Target, ribonuclease I from Enterobacteriaceae: MPNTVACFGFDPDAYFGTMVRLNQEIKESEAGKFLADNYGKTVSRRDFDAAFAKSWGKENVKAVKLTCQGNPAYLTEIQISIKADAINAPLSANSFLPQPHPGNCGKTFVIDKVGY

Starting antibody Fv (chains numbered sequentially, H: for heavy, L: for light, target residues unprefixed): VH: EVQLVESGAEVKKPGASVKVSCKASGYGVADASIHWVRQAPGQRLEWMGWIFLESGRTKYSQKFQDRVTITRDTSASTAYMELSSLRSEDTAIYYCARVDEYFVLTLTGLSLIDNFYWGQGTLVTVSS VL: QSALTQPASVSGSPGQSITISCTGTSSNVGLYDAVSWFQQHPGKAPKLMLYDVSKRASGVSSRFSGSKSGNTASLTISGLQAEDEADYYCSSMTRDLIPVFGGGTKLTVL

Here is the predicted structure of the unmutated complex.
């Protein structure tokens, strides 16, 4: 069975450390705090986007794709698009790549099991 | 639709240099990269280096780093590859490829998304 | 630069399905879902067929499909046609965004 650390690339400490660092930066941002503060509650996409914008700027709200499942809609995944050459530095407003696809969560959804 | 047009074929003598241009047109992801990849007759594809068009950051293959220079013109969406001290084994088709790429972060992973758009190729022949 | 391992050749009859393998390491094929497949006819530039392991490029027939398990990616072509006869290359990316190419597979349609 291959080493799970090796599944993240040829330099496991650098790859794993990058993924963990980036997720910690998101967790500590206003968006991460919003998710933690509203665990189990129904929230609006607008309020989530405002929290993200507070840390990273309004223009970068579109870097976030939210995936939901069920009825009512439960948040199951957050995808954040990051410029290819920004991956090895601390996140800033210049790090994000807005995308046209916001996901399927609609106007409201329940914060659940996303892990922040 | 992204299209890439390379400069015309070149015939060079050993010891000379060649500079190939690659003009990208059409709409793609911001801060795309241009890769240079060559293919000698009957050989596999060989990566030479890349440049990010907006930032100008470059990376070179260790094999070519002493002889290759990749540049761009920000206003023309054009990249250039210059290979110096040419040898007969440098005879190949030189491709540029635009790569629209970005990372997607989730709680459990960091994924790279990319799409390649290839130029038509530039034949460089090195002969005495 | 290391190469990804592909069979040198595969063949099939019109209407059959074939699969081309592409084996790398945890530092490339196993690292990201950035696996691409290119078709190259003689004298032509490579043409992107699949990206992100399984997503078809614009205009590519649904007869082309892709998958990955661990460090091995696969291209499957169903309903083989004469025009599918070409060289096929896989590629992946390292952490430093350095592409690693396979050596190519010649597909013959008999």
């Amino acid at each position: 069975m291959p080493n799970t650390v090796a599944c993240f690339g040829f330099d496991p400490d650098a790859y794993f450390g990058t993924m963990v660092r980036l997720n910690q930066e998101i967790k500590e941002s206003e968006a991460g705090k919003f998710l933690a503060d509203n665990y189990g509650k129904t929230v609006s996409r607008r309020d989530f986007d405002a929290a993200f914008a507070k840390s990273w700027g309004k223009e970068n709200v579109k870097a976030v794709k939210l995936t939901c499942q069920g009825n009512p809609a439960y948040l199951t995944e957050i995808q954040i698009s990051i410029k290819a050459d920004a991956i090895n530095a601390p996140l800033s407003a210049n790090s994000f790549l807005p995308q046209p696809h916001p996901g399927n969560c609609g106007k409201t959804f329940v914060i659940d099991k996303v892990g922040y | 639709e992204v299209q890439l047009v390379e400069s015309g074929a070149e015939v060079k003598k050993p010891g000379a240099s060649v500079k190939v241009s690659c003009k990208a047109s059409g709409y793609g992801v911001a801060d795309a990269s241009i890769h240079w990849v060559r293919q000698a007759p009957g050989q596999r594809l060989e990566w030479m280096g890349w440049i990010f068009l907006e930032s100008g950051r470059t990376k070179y293959s260790q094999k070519f780093q002493d002889r290759v220079t990749i540049t761009r013109d920000t206003s023309a969406s054009t990249a250039y590859m210059e290979l110096s001290s040419l040898r007969s084994e440098d005879t190949a088709i030189y491709y540029c490829a635009r790569v629209d790429e970005y990372f997607v972060l989730t709680l459990t992973g960091l994924s790279l998304i990319d799409n390649f758009y290839w130029g038509q190729g530039t034949l460089v022949t090195v002969s005495s | 630069q290391s190469a990804l391992t592909q069979p040198a050749s595969v063949s099939g009859s019109p209407g059959q399905s074939i699969t081309i393998s592409c084996t790398g390491t945890s530092s490339n094929v196993g690292l990201y879902d950035a696996v691409s497949w290119f078709q190259q006819h003689p004298g032509k530039a490579p043409k992107l067929m699949l990206y992100d392991v399984s997503k078809r490029a614009s205009g590519v027939s649904s007869r082309f499909s892709g998958s990955k398990s661990g460090n091995t990616a696969s291209l499957t072509i169903s309903g083989l046609q004469a025009e599918d006869e070409a060289d096929y290359y896989c590629s992946s990316m390292t952490r430093d965004l350095i592409p690693v190419f396979g050596g190519g597979t010649k597909l013959t349609v008999l």

All structures and substitution effects below were predicted computationally, not measured.

## Variant 1

H:Phe116 to Tyr and L:Pro99 to Ala altered CDR-H3 and CDR-L3 residues with no stable target contact. The pair was predicted to weaken binding, so the starting Fv remained the current lead. Neither new residue engaged the target, but the Fv shifted and H:Ser55 lost its hydrogen bond to Asp85, suggesting an indirect effect.

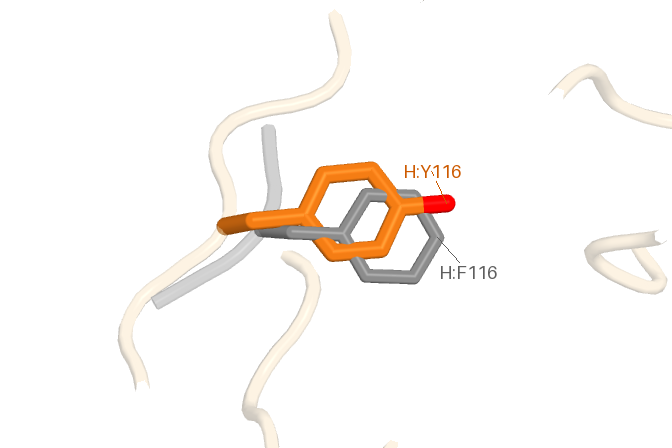
H:Phe116 to Tyr, old binder overlaid on the new pose, with the old side chain gray, the new orange, and no target residues (otherwise blue) in range. In every panel, a dashed line is a polar contact in that particular model; the discussion ignores those that don't recur across predictions.

## Variant 2

H:Leu105 to Val came with L:Ser27 to Asp and L:Leu97 to Trp. H:Leu105 had rested against Leu22, Asn23 and Ile82 and hydrogen-bonded to Ile80, backbone to backbone. L:Leu97 had touched Ala84, while L:Ser27 had no regular partner. The set was computed to be strongly unfavorable. No reliable binding mode emerged, leaving the cause unresolved.

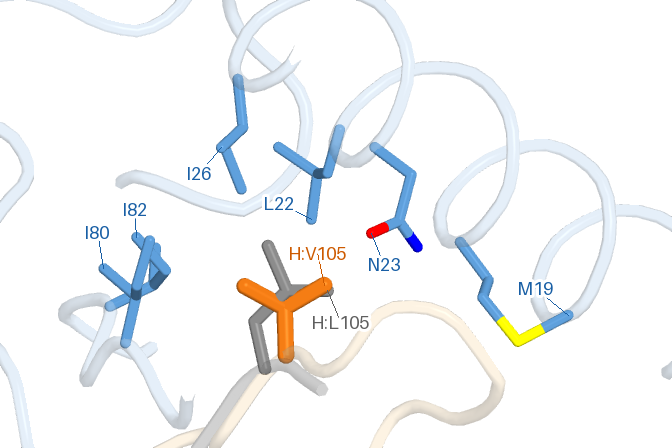
H:Leu105 to Val, with Leu22, Asn23, Ile80 and Ile82.

## Variant 3

H:Phe103 to Leu replaced a CDR-H3 residue that lay against Ala84 and Ile87 and shared a backbone hydrogen bond with Ile82. This alone was predicted to weaken binding greatly. The Fv could not be placed with confidence; leucine, although hydrophobic, probably could not replace the broad, flat ring.

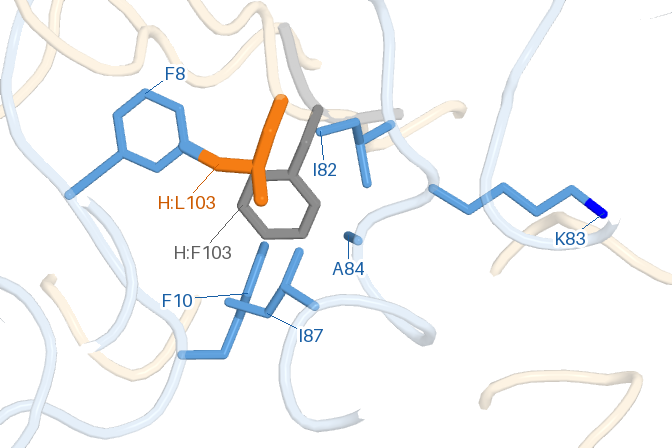
H:Phe103 to Leu, near Ile82, Ala84 and Ile87.

## Variant 4

L:Leu31 to Arg put a charge where CDR-L1 had touched Tyr15. It was computed to be unfavorable. The arginine only grazed Val5 and Phe10, and the Fv moved. H:Leu110 reached Leu22, but H:Phe52 and H:Glu101 left Ala84 and H:Ser55 released Asp85, losses that probably outweighed the gain.

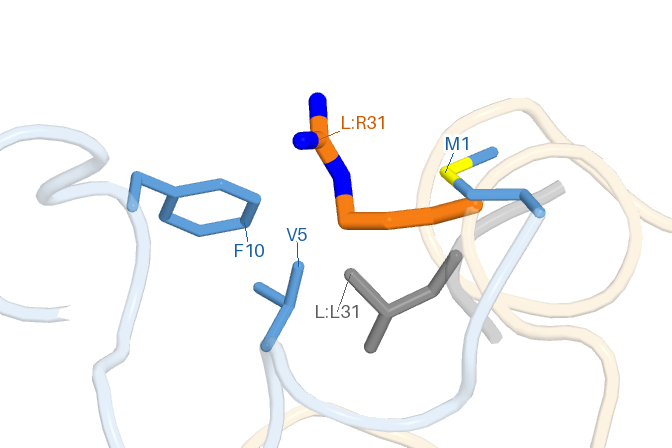
L:Leu31 to Arg near Val5 and Phe10, old binder overlaid on the new pose.

## Variant 5

H:Val29 to Met, H:Gly109 to His and H:Leu110 to Phe were combined. The valine had contacted Leu97 and the glycine had skimmed Met19. The leucine had sat against Tyr15, Thr18 and Ile87, its backbone hydrogen-bonded to Tyr15.

Binding was predicted to weaken. Yet those contacts survived, H:Phe110 added Met19 and Leu22, and H:Glu54 formed a salt bridge with Lys83. Although H:Phe52 left Ala84, the contacts offered no clear explanation.

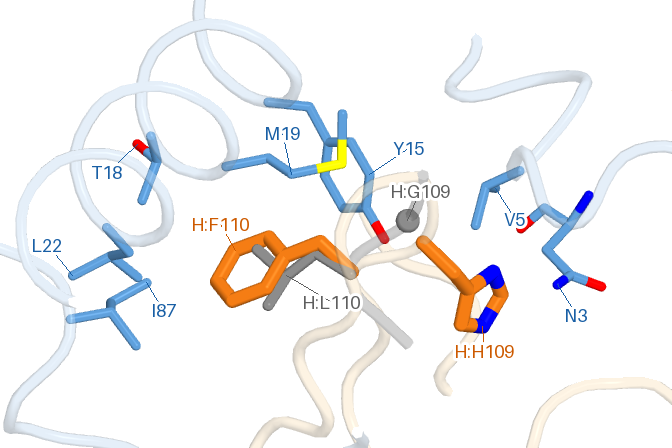
H:Leu110 to Phe and H:Gly109 to His, with Tyr15, Thr18, Met19, Leu22 and Ile87.

## Variant 6

H:Phe52 to His changed a CDR-H2 ring covering Ala84 and Asp85, alongside L:Asp96 to Asn, which lay off the interface. The result was computed to be unfavorable. Neither replacement held a contact. As the Fv shifted, H:Leu110 gained Leu22, but H:Ser55 lost Asp85 and L:Leu31 lost Tyr15. The smaller, more polar histidine may have covered this patch poorly.

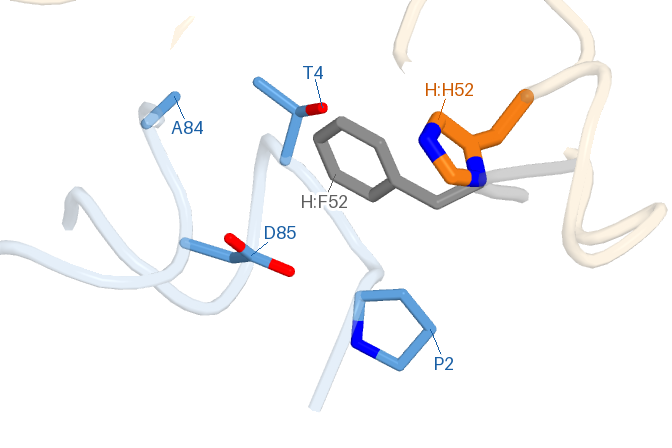
H:Phe52 to His, with Ala84 and Asp85.

## Variant 7

L:Ser27 to Gly and L:Asp96 to Glu involved residues without lasting target contacts. Predicted binding was essentially unchanged, and neither substitution was kept. The new residues also found no partners, consistent with tolerant positions.

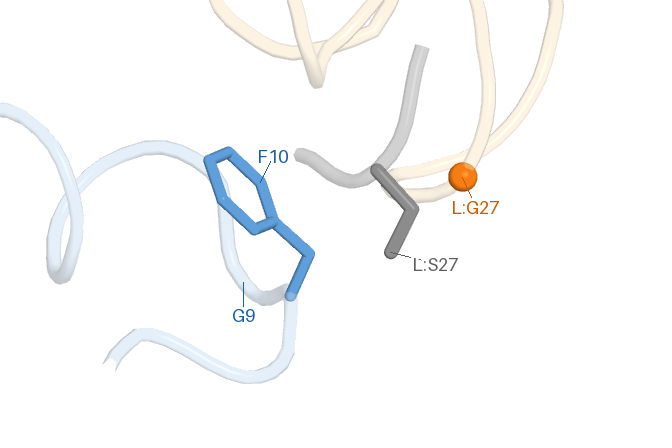
L:Ser27 to Gly, near Gly9 and Phe10.

## Variant 8

H:Phe103 to Gly removed the side chain that met Ala84 and Ile87. This was computed to be highly unfavorable. No dependable pose remained. Besides losing the ring, the loop may have become too flexible to pair with the Ile82 backbone.

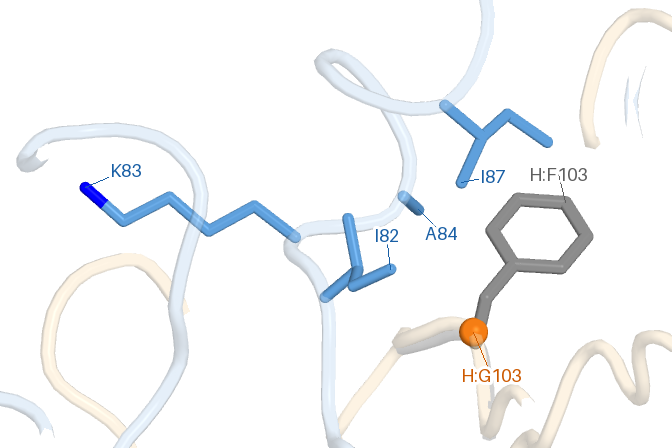
H:Phe103 to Gly, with Ile82, Lys83, Ala84 and Ile87.

## Variant 9

H:Ser111 to Arg accompanied L:Tyr32 to Trp and L:Arg95 to Phe. The serine had no persistent contact, the tyrosine had touched Tyr15, and L:Arg95 had touched Ala14. Together they were predicted to strengthen binding greatly, and this became the current lead.

In a shifted pose, L:Phe95 lay against Tyr15 and Thr18. H:Arg111 and L:Trp32 made no stable contacts, and L:Leu31 left Tyr15. An aromatic ring plausibly suited this helix face better than a charged side chain, although that substitution was not tested alone.

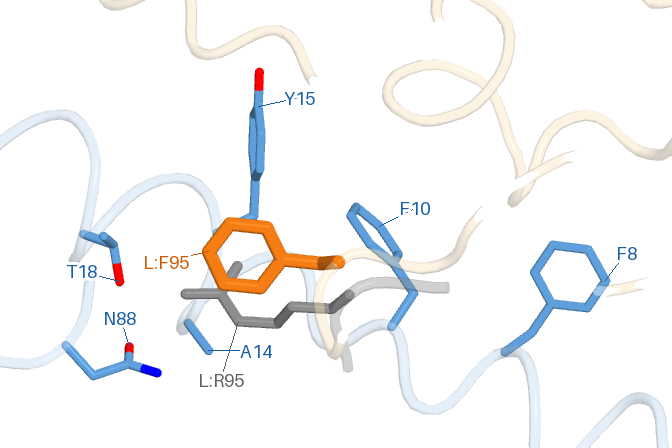
L:Arg95 to Phe, with Ala14, Tyr15 and Thr18.

## Variant 10

H:Phe103 to Val, H:Leu105 to Phe and L:Phe95 to Ile reshaped the side chains facing Ala84 and Ile87, Leu22 and Ile82, and Tyr15 and Thr18, respectively. Binding was predicted to weaken sharply against the current lead. The complex could not be modelled reliably. All three positions stayed hydrophobic, so shape probably mattered too.

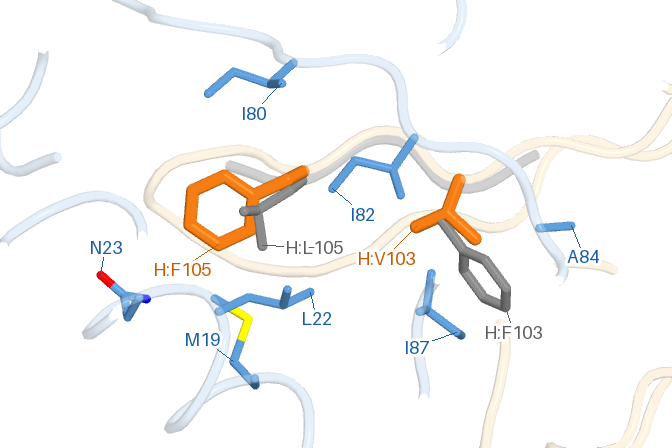
H:Leu105 to Phe and H:Phe103 to Val, with Leu22, Ile82, Ala84 and Ile87.

## Variant 11

H:Phe103 to Ser put a small polar group where the ring had met Ala84 and Ile87. It was computed to be very unfavorable. The backbone bond to Ile82 survived, but the packing vanished. The Fv shifted, bringing H:Leu110 to Leu22 while separating H:Phe52 from Ala84 and H:Ser55 from Asp85. Backbone pairing apparently could not compensate for the missing ring.

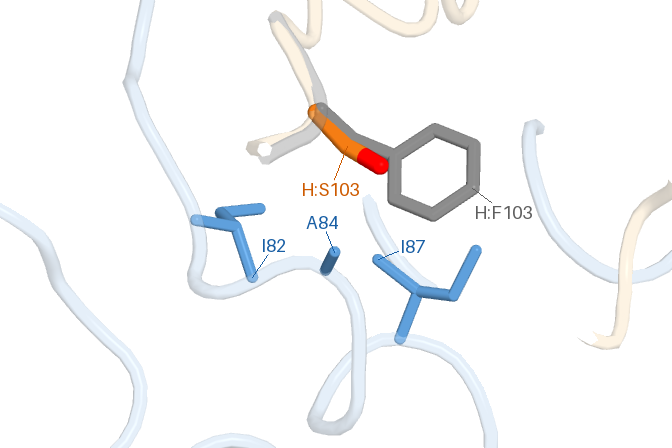
H:Phe103 to Ser, with Ile82, Ala84 and Ile87.

## Variant 12

H:Phe52 to Tyr, H:Val104 to Thr and H:Leu105 to Glu added polarity. The phenylalanine had covered Ala84 and Asp85, the valine Gln79, and the leucine Leu22, Asn23 and Ile82. A large weakening of binding was predicted.

H:Tyr52 kept only Asp85, and H:Thr104 merely brushed the Gln79 strand. H:Glu105 retained Leu22 and its Ile80 backbone bond but lost Asn23 and Ile82, and H:Thr106 lost its backbone bond to Asn23. A charge among nonpolar residues was probably costly, despite H:Asp31 gaining a salt bridge with Lys83 and L:Leu31 regaining Tyr15.

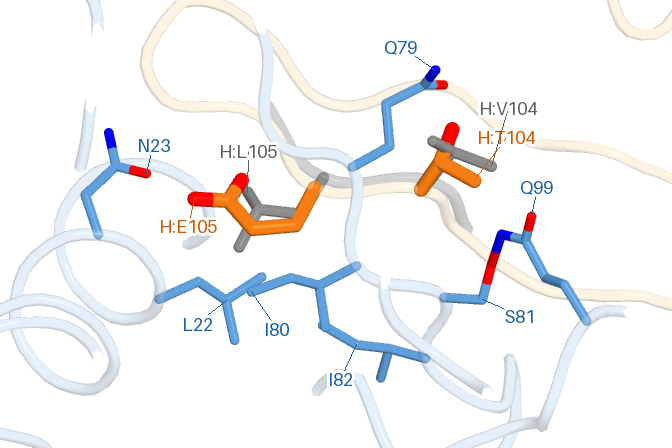
H:Leu105 to Glu and H:Val104 to Thr, with Leu22, Asn23, Gln79, Ile80 and Ile82.

## Variant 13

H:Glu101 to Tyr changed a residue resting on Ala84, and L:Phe95 to Ser removed the ring against Tyr15 and Thr18. The pair was computed to be strongly unfavorable. The tyrosine hardly reached Ala84, and the serine only skimmed Phe8, Gly9 and Phe10. The Fv moved, taking H:Asp31 off Lys83 and H:Phe52 off Ala84 and Asp85. This fitted a role for L:Phe95, though either substitution could have been responsible.

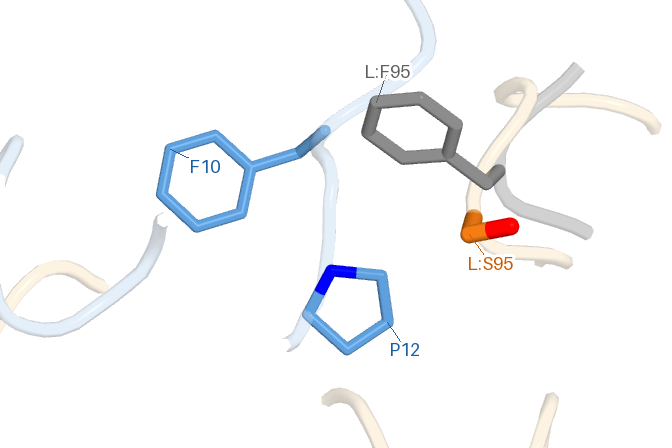
L:Phe95 to Ser near Phe10 and Pro12, old binder overlaid on the new pose.

## Variant 14

H:Phe52 to Tyr and H:Phe103 to Leu, both beside Ala84, joined H:Leu110 to Ser, where leucine had contacted Tyr15, Thr18, Met19 and Ile87. They were predicted to weaken binding severely. No trustworthy pose emerged. Given variant 3, the H:Phe103 substitution may have been sufficient.

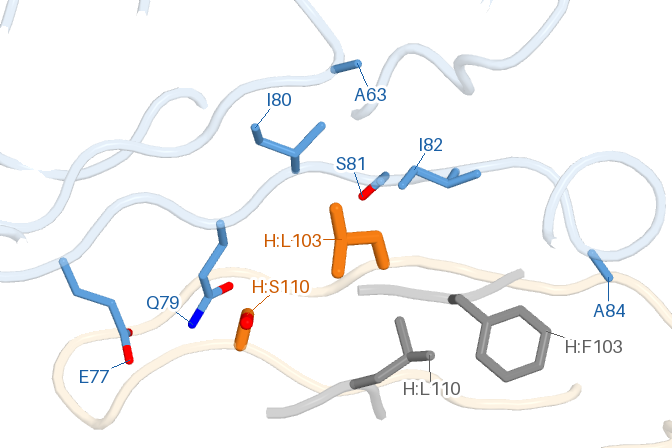
H:Phe103 to Leu and H:Leu110 to Ser, overlaid on the earlier design's pose, with Gln79, Ile80, Ile82 and Ala84.

## Variant 15

H:Leu105 to Trp and H:Leu110 to Gln replaced the leucines facing Leu22 and Tyr15, respectively, while L:Thr94 to Glu altered a residue grazing Phe8 and Gly9. The combination was computed to be highly unfavorable. Placement of the Fv was uncertain, so crowding by tryptophan and lost hydrophobic contact with glutamine remained only possibilities.

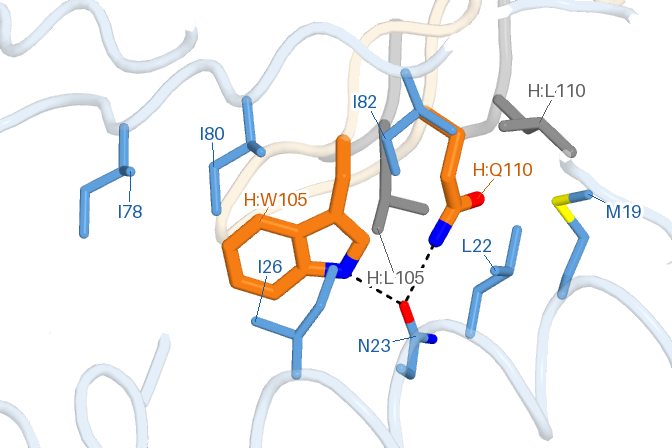
H:Leu105 to Trp and H:Leu110 to Gln, with Met19, Leu22, Ile80 and Ile82.

## Variant 16

L:Pro99 to Ala was now made alone, at a position still without stable target contact. It was predicted to strengthen binding and joined the current lead. Alanine made no contact either, so the gain may have come from freeing the CDR-L3 backbone. The loss in variant 1 could thus have reflected H:Phe116 to Tyr or the different background.

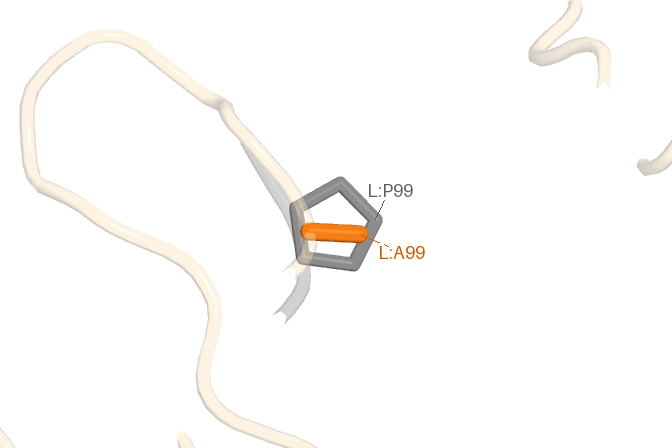
L:Pro99 to Ala, with no target residue close enough to show.

## Variant 17

H:Ala32 to Ser in CDR-H1 and H:Asn115 to Ile in CDR-H3 changed residues that had no consistent target partner. The pair was computed to be favorable and was kept. Both stayed off the interface, while L:Leu31 gained contact with Phe10. A subtle loop adjustment was possible, but the contacts did not establish a cause.

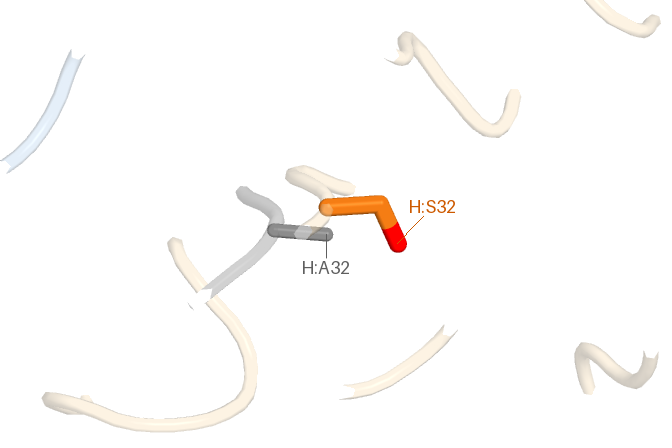
H:Ala32 to Ser, with no target residue within range.

## What the predictions favored

Variant 17 was the best design overall: VH: EVQLVESGAEVKKPGASVKVSCKASGYGVADSSIHWVRQAPGQRLEWMGWIFLESGRTKYSQKFQDRVTITRDTSASTAYMELSSLRSEDTAIYYCARVDEYFVLTLTGLRLIDIFYWGQGTLVTVSS VL: QSALTQPASVSGSPGQSITISCTGTSSNVGLWDAVSWFQQHPGKAPKLMLYDVSKRASGVSSRFSGSKSGNTASLTISGLQAEDEADYYCSSMTFDLIAVFGGGTKLTVL

It carried H:Ala32 to Ser, H:Ser111 to Arg, H:Asn115 to Ile, L:Tyr32 to Trp, L:Arg95 to Phe and L:Pro99 to Ala. Its interface was confidently modelled, and it was predicted to bind much more strongly than the starting Fv.

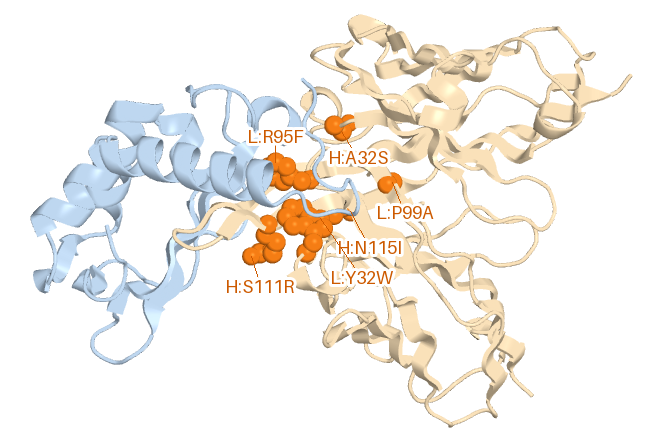
The whole final complex, target pale blue and binder pale orange, with substituted side chains as orange spheres.

The predictions favored a CDR-H3 that paired its backbone with Ile80 and Ile82 and set well-fitted hydrophobic side chains against the neighboring helices. Phenylalanine at H:103, against Ala84 and Ile87, had the clearest support. Leucine appeared preferable at H:105, by Leu22 and Ile82, and at H:110, by Tyr15 and Met19, although both were changed only in combinations.

Around that core, the favored model placed H:Phe52 over Ala84 and Asp85, with H:Ser55 hydrogen-bonded to Asp85 and salt bridges from H:Arg57 to Asp85 and H:Asp31 to Lys83. The light chain supplied nonpolar surface: L:Phe95 against Ala14, Tyr15 and Thr18, L:Trp32 against Phe10 and Tyr15, and L:Leu31 against Phe10.

The predictions argued against shrinking H:Phe103 or placing arginine at L:31. More tentatively, they disfavored resizing H:Leu105 or H:Leu110, or putting polar residues there, at H:52 or at L:95. They favored keeping the CDR-H3 core intact while adjusting the light-chain contacts and the loop positions behind the interface.